User: The target is the bacterial UPF0225 protein KDE31_22795. What site does this 64-residue minibinder occupy on it?

Target sequence: MSEATQCPCGSGMPYALCCEPYLAGAALPSHPEELMRSRYTAFCRQDVAYLIATHHPAQRQPDDDRELRVAMRDTEWLSLRLLAAPPARGKQGTVEFVAFYRNQGTVGQLHERSTFIREDGRWYYREGLRLPPVAMGRNDPCWCGSGRKLKQCHGQ

Starting binder: QNSSFPTWANFRWDILETRYKHQIKNAKSKLTKRELTREFKIKHKALRKKQRAYKARRDAQERQ

In silico complex, binder last:
């Protein structure tokens, strides 16, 4: 009987040992990849406050709370795949990811190259460039988050 | 071209495009496909206007 629900971010670690300390405010992500994973987990958990708090202040808009809630409506996040997460260069970093989702019965991909900046000892998300959907290889993990290869799951 | 936005703004684009591509693919007539394409273009234009306003506000904030 494991209380260790696997973290939604796909790290392979339990939530309590992966993203929960960040969402709870007990720790700060030490690099862009950890911040990105925690923000994905916050989307999964509909934690709007965390998403705004980790968004760089210069990028925040008055209607962000409403826009986030609208974007999350009727959405189930299925899995996260990190395509690139190079080491940060000084106070700047990037992460490229694909997040698979189901919205009102339709499965889609959000492909983004995100930028991050470290300021006053903490990493913030800035913004991201939306990119075209990636082609799924037959041996890639299925978009559903099962861990099975696409060819042995939904890609038959 | 090189327009970057917060993830939730990018996601709204993706939802819009994904829904209409699905509906258009499954439409049973050329007329229905034309109507869906027109609706998509209208909603796409409205979302683009909203994104331009966001960028203008963001750019003004960064100059201060």
């Amino acid at each position: 009987m494991s209380e260790a629900t696997q973290c939604p971010c796909g790290s392979g670690m339990p939530y309590a040992l992966c993203c929960e300390p960040y969402l709870a405010g007990a720790a700060l992500p030490s690099h862009p990849e950890e911040l990105m994973r925690s923000r994905y987990t916050a989307f999964c958990r509909q934690d709007v406050a965390y998403l705004i708090a980790t968004h760089h202040p210069a990028q925040r808009q008055p209607d962000d709370d409403r826009e986030l809630r609208v974007a999350m409506r009727d959405t189930e996040w299925l899995s996260l795949r990190l395509l690139a997460a190079p080491p940060a260069r000084g106070k700047q970093g990037t992460v490229e990811f694909v997040a698979f989702y189901r919205n009102q019965g339709t499965v889609g991909q959000l492909h983004e190259r995100s930028t991050f900046i470290r300021e006053d000892g903490r990493w913030y998300y800035r913004e991201g460039l939306r990119l075209p959907p990636v082609a799924m290889g037959r041996n890639d993990p299925c978009w559903c988050g099962s861990g099975r290869k696409l060819k042995q799951c939904h890609g038959q | 071209q090189n327009s970057s936005f917060p993830t939730w703004a990018n996601f709204r684009w993706d939802i819009l495009e994904t829904r209409y591509k699905h509906q258009i693919k499954n439409a049973k007539s050329k007329l229905t496909k034309r109507e869906l394409t027109r609706e998509f273009k209208i909603k796409h234009k409205a979302l683009r206007k909203k994104q331009r306003a966001y960028k203008a506000r963001r750019d003004a904030q960064e100059r201060q």

Expert: The site spans target strands carrying Tyr101, Glu112, Tyr125 and Arg130, plus neighboring helices and loops. The binder's opening loop and first helix lie against these strands, while its second helix reaches the region around target Gln61. All structures and binding outcomes here come from computed predictions, not measurements. Each candidate is built on and compared with the baseline, the best design so far.

User: What happens with Asn10 to Ile in the first helix and Arg57 to Ala in the second?

Expert: Predicted affinity falls. Ile10 still packs against the target but cannot make asparagine's hydrogen bonds to target Glu112 and the Gly128 backbone. Ala57 gives up a hydrogen bond to target Gln61, so either substitution could be responsible.

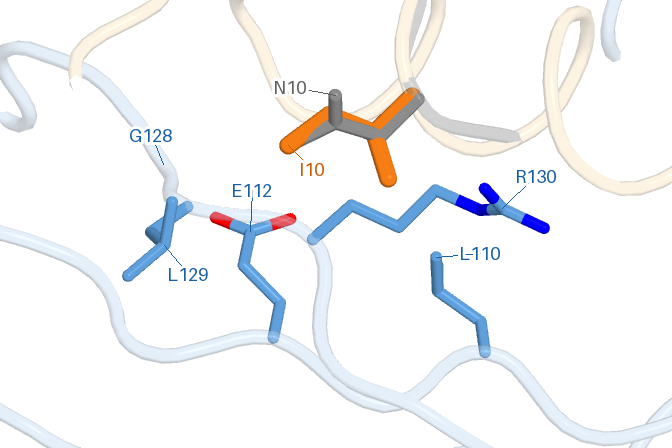
Asn10 to Ile near target Glu112, Gly128 and Arg130, with the old side chain gray, the new one orange and target residues blue. Each close-up shows one of several predicted models, with close polar atoms joined by dashes; the discussion ignores those that don't recur across predictions.

User: What about Trp13 to Leu with Arg58 to Ser?

Expert: This candidate ranks far higher and becomes the baseline. Leu13 rests against target Arg130, as tryptophan did. On the second helix, Ser58 trades a salt bridge with target Glu127 for a hydrogen bond to target Gln61, and binder Lys55 takes over the bridge. Binder Tyr54 also gains hydrogen bonds. The smaller side chains may let the helices settle better, though neither can be credited alone.

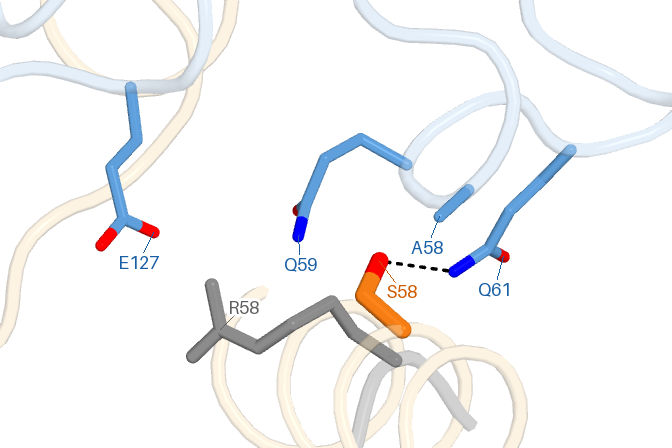
Arg58 to Ser near target Gln59, Gln61 and Glu127.

User: And Thr7 to Arg with Asp14 to Met, both in the first helix?

Expert: The pair scores far below the baseline, and the binder cannot be placed reliably. In the baseline, Thr7 hydrogen-bonds to target Glu112 and Tyr125, while Asp14 bonds to target Tyr101 and pairs with Arg130. Arginine may be too long for threonine's niche, and methionine cannot form a salt bridge.

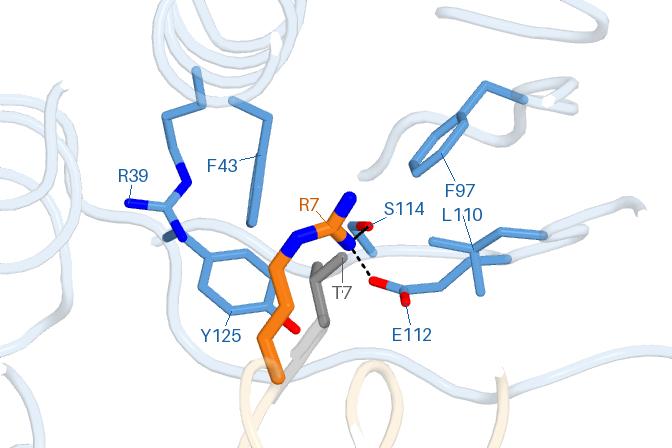
Thr7 to Arg near target Phe43, Glu112 and Tyr125.

User: How does Asp14 to Tyr fare?

Expert: Predicted affinity is much lower. The ring lies against target Tyr101, Gln109 and Pro133, but aspartate's hydrogen bond and salt bridge disappear. Aromatic bulk appears a poor substitute for a compact polar group here.

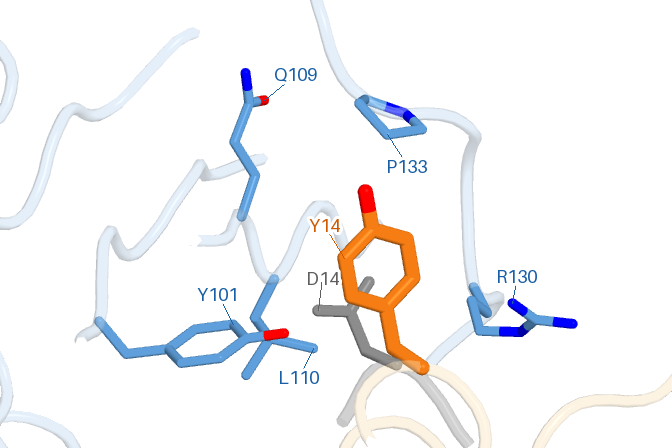
Asp14 to Tyr among target Tyr101, Gln109, Arg130 and Pro133.

User: What about Asn10 to Met with Tyr54 to Thr?

Expert: This candidate ranks lower. Met10, like isoleucine, offers packing without asparagine's hydrogen bonds. On the second helix, Thr54 still touches target Gln61 but loses tyrosine's bonds to target Gln59, Gln61 and Asp64. Either loss may matter.

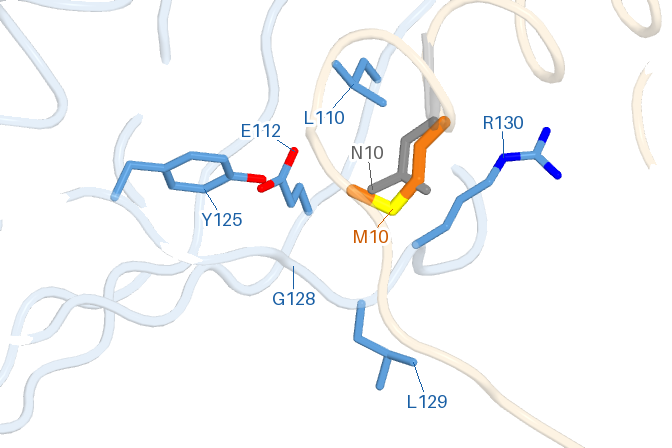
Asn10 to Met beside target Glu112, Gly128 and Leu129.

User: And Asn10 to Lys alone?

Expert: Predicted affinity falls sharply. No dependable binding arrangement emerges, so lysine's contacts are unknown. Although target Glu112 offers an opposite charge, the spot seems to need asparagine's short amide, which can both donate and accept hydrogen bonds.

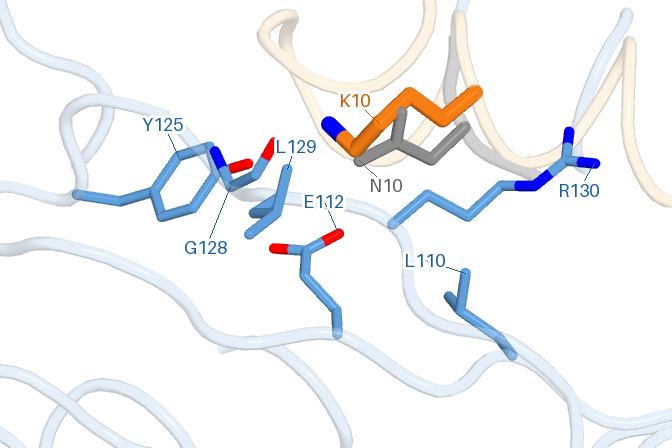
Asn10 to Lys near target Glu112 and Arg130.

User: What do Thr7 to Ser and Asn10 to Asp do together?

Expert: They are predicted to destabilize the complex greatly. Ser7 lacks threonine's methyl group and only grazes target Phe43, Glu112 and Tyr125. Asp10 loses asparagine's hydrogen bonds and puts a negative charge beside target Glu112. Lost packing and charge repulsion may both contribute, despite the similar shapes.

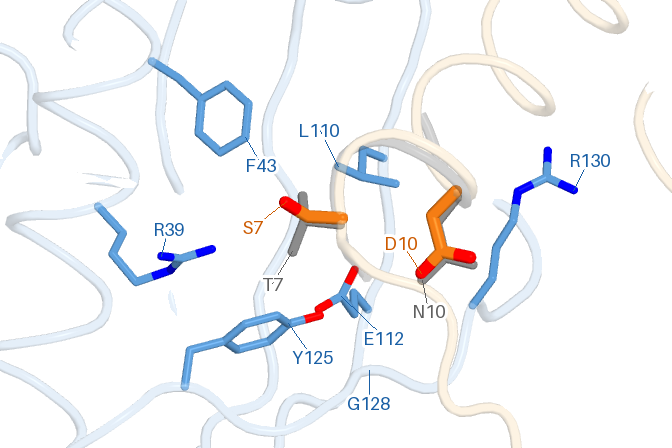
Thr7 to Ser and Asn10 to Asp near target Phe43, Glu112 and Tyr125.

User: How about Leu13 to Asp with Arg19 to Pro?

Expert: The candidate ranks far lower, with no trustworthy placement on the target. The baseline's Leu13 packs against target Arg130, and its Arg19 hydrogen-bonds to target Gln104. Aspartate offers less nonpolar surface, and proline may distort the first helix, but their effects cannot be separated.

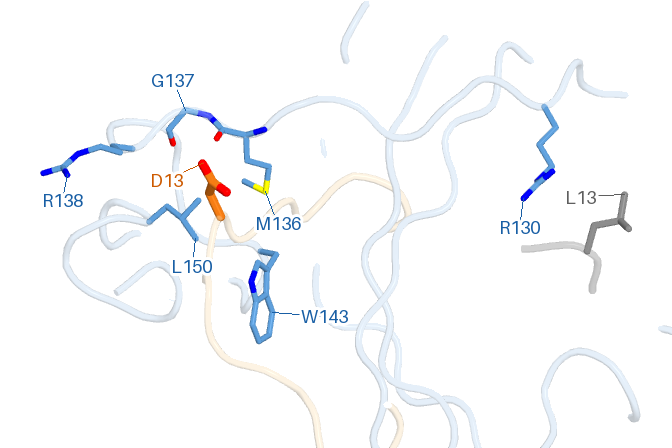
Leu13 to Asp, overlaid on the earlier design's pose, near target Arg130, Arg138 and Trp143.

User: What does Phe5 to Leu do in the opening loop?

Expert: Predicted affinity rises, making this the new baseline. Both residues use their backbone to hydrogen-bond with target Tyr125 and Gly128, so the contacts do not explain the gain.

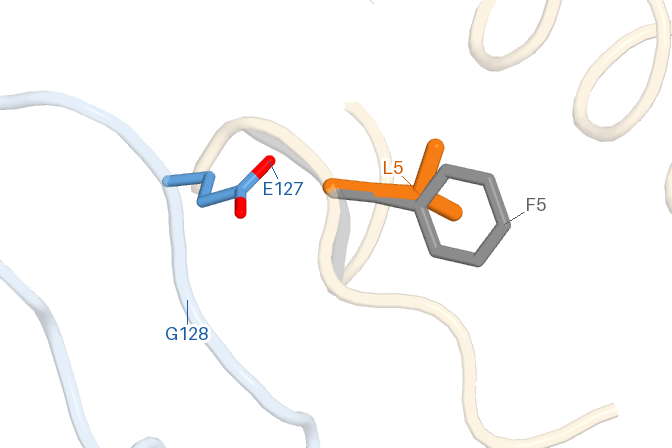
Phe5 to Leu beside target Glu127 and Gly128.

User: And Phe11 to Leu in the first helix?

Expert: It ranks about level with the baseline, so Phe11 stays. Leucine loses touch with target Thr75 but still covers target Ala71, Trp77 and Tyr101. This largely hydrophobic patch apparently does not require an aromatic partner.

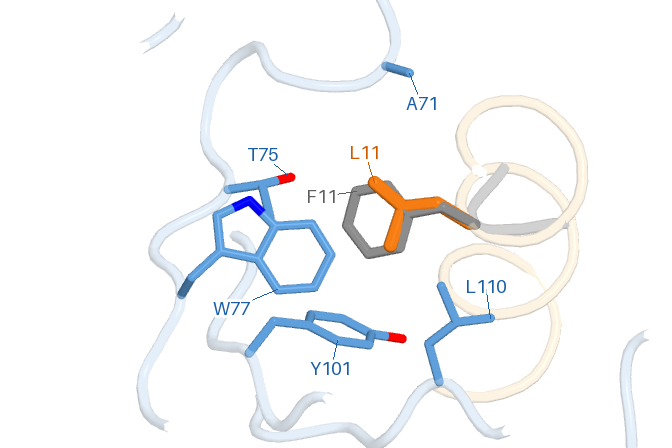
Phe11 to Leu among target Ala71, Thr75, Trp77 and Tyr101.

User: What about Arg12 to Glu, one position along?

Expert: Predicted affinity is essentially unchanged, and Arg12 is kept. A salt bridge with target Glu67 gives way to neighboring negative charges, while packing against target Ala71 persists. The bridge may contribute little, perhaps because binder Lys50 also pairs with that glutamate.

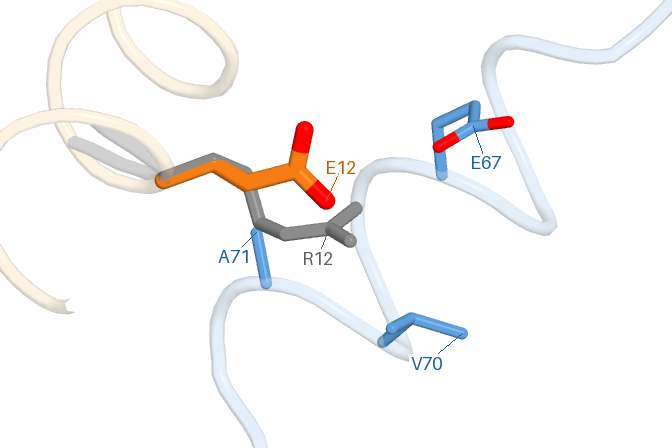
Arg12 to Glu near target Glu67, Val70 and Ala71.

User: How does Asp14 to Gly compare?

Expert: It scores below the baseline. The binder's backbone now hydrogen-bonds to target Tyr101, but the salt bridge to target Arg130 and packing against Leu110 vanish. Those losses, or glycine's tendency to loosen helices, could account for the drop.

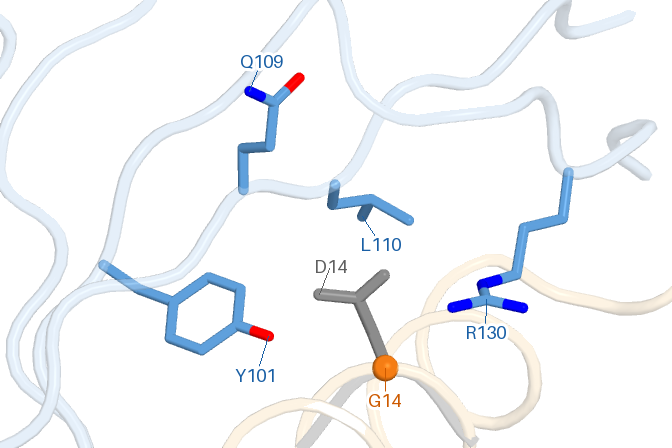
Asp14 to Gly near target Tyr101, Leu110 and Arg130.

User: And Pro6 to His with Thr7 to Met, where the loop meets the first helix?

Expert: Predicted affinity is far lower. His6 exchanges packing against target His55 for hydrogen bonds to target Gln59 and Asp64. Met7 still touches target Phe43 but lacks the hydroxyl that bonded to target Glu112 and Tyr125. Losing that hydroxyl, or proline's rigidity, may outweigh the new bonds.

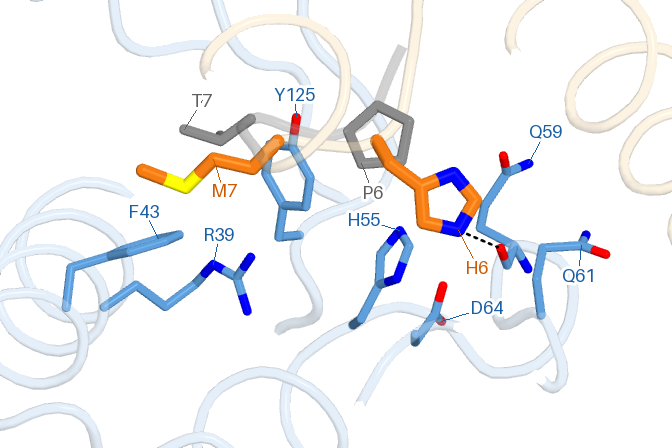
Pro6 to His and Thr7 to Met near target Phe43, His55, Asp64 and Tyr125.

User: What about Asp14 to Ser with binder Gln61 to Lys?

Expert: The ranking hardly moves, and the baseline stands. Ser14 loses the salt bridge but reaches target Tyr101 through its backbone. On the second helix, Lys61 hydrogen-bonds to the target backbone at Pro57 and Arg60, where glutamine used Ala58 and Arg60. Serine may be tolerated, or lysine may offset its cost.

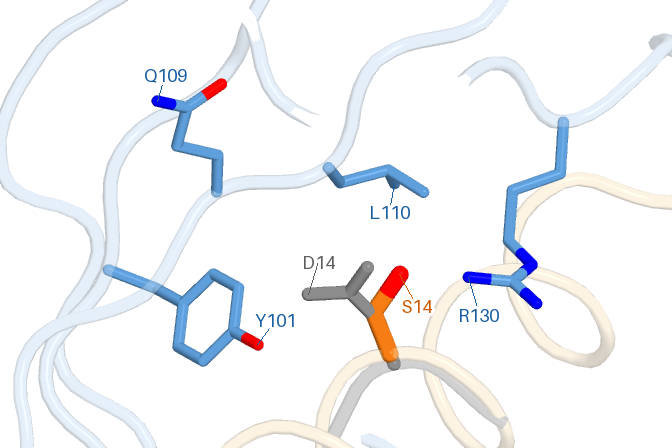
Asp14 to Ser near target Tyr101 and Arg130.

User: What happens with Ser3 to Met and Ile15 to Ala?

Expert: The pair is predicted to stabilize the complex and becomes the baseline. In the loop, Met3 only brushes the target, as serine did. In the first helix, Ala15 keeps contact with target Asn103 and adds packing and a backbone hydrogen bond to target Tyr101. Binder Phe11 also reaches target Asn103. A small, helix-friendly residue may allow a closer fit, though its effect is not isolated.

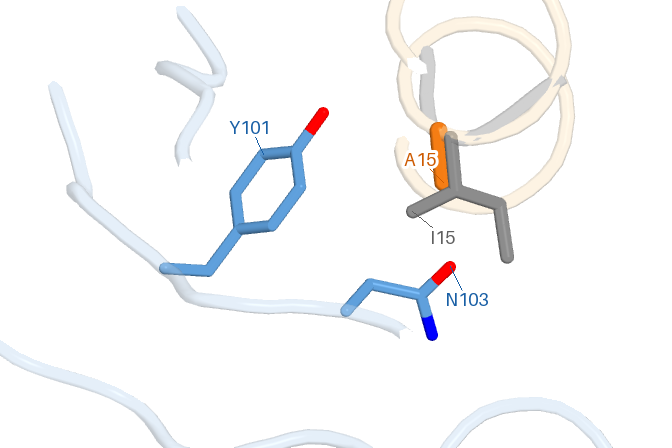
Ile15 to Ala beside target Tyr101 and Asn103.

User: How do Asp14 to Ser and binder Gln61 to Lys fare on this baseline?

Expert: Predicted affinity again stays about the same, and neither is adopted. Ser14 now hydrogen-bonds to target Arg130 in place of the salt bridge and loses contact with target Tyr101. Lys61 makes the same backbone bonds as before. In this pairing, a negative charge at binder position 14 seems dispensable.

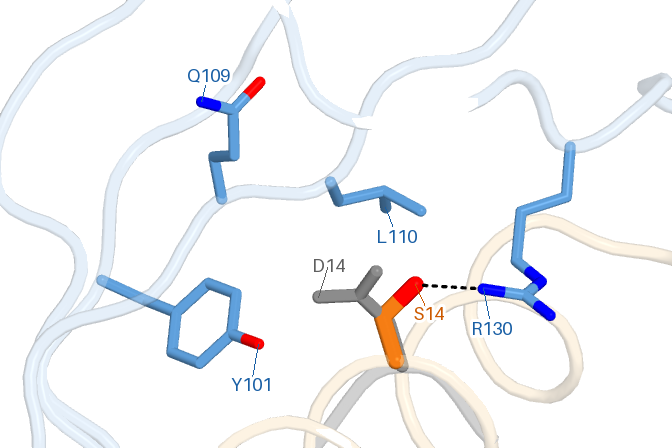
Asp14 to Ser among target Tyr101, Leu110 and Arg130.

User: Which design ranks highest overall?

Expert: It carries Ser3 to Met, Phe5 to Leu, Trp13 to Leu, Ile15 to Ala and Arg58 to Ser. It ranks far above the start, with a confidently predicted interface.

Final binder: QNMSLPTWANFRLDALETRYKHQIKNAKSKLTKRELTREFKIKHKALRKKQRAYKARSDAQERQ

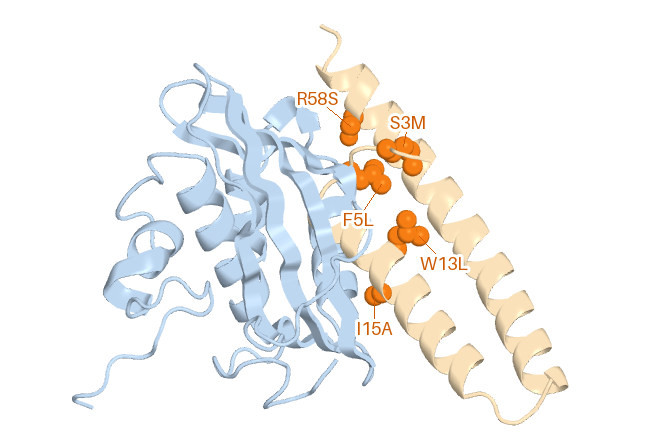
The whole final complex, with the target pale blue, the binder pale orange and side chains that differ from the start as orange spheres.

User: What does this target want from a binder?

Expert: The predictions favor short, precise hydrogen bonders on the first helix: Thr7 against target Phe43, Glu112 and Tyr125, and Asn10 against target Glu112 and Gly128. Every candidate altering either ranks lower, although Thr7 is never changed alone. Binder position 14 suits a small polar residue facing target Tyr101 and Arg130, either aspartate or, alongside Lys61, serine.

Elsewhere on the binder, they favor leucine at 5 and accept phenylalanine or leucine at 11. Leu13 with Ser58, and Ala15 with Met3, are favored as pairs, while the charge at 12 matters little. They argue against charged or purely hydrophobic residues at 10 and tyrosine or glycine at 14, and, less certainly, against long side chains at 7 and proline within the first helix.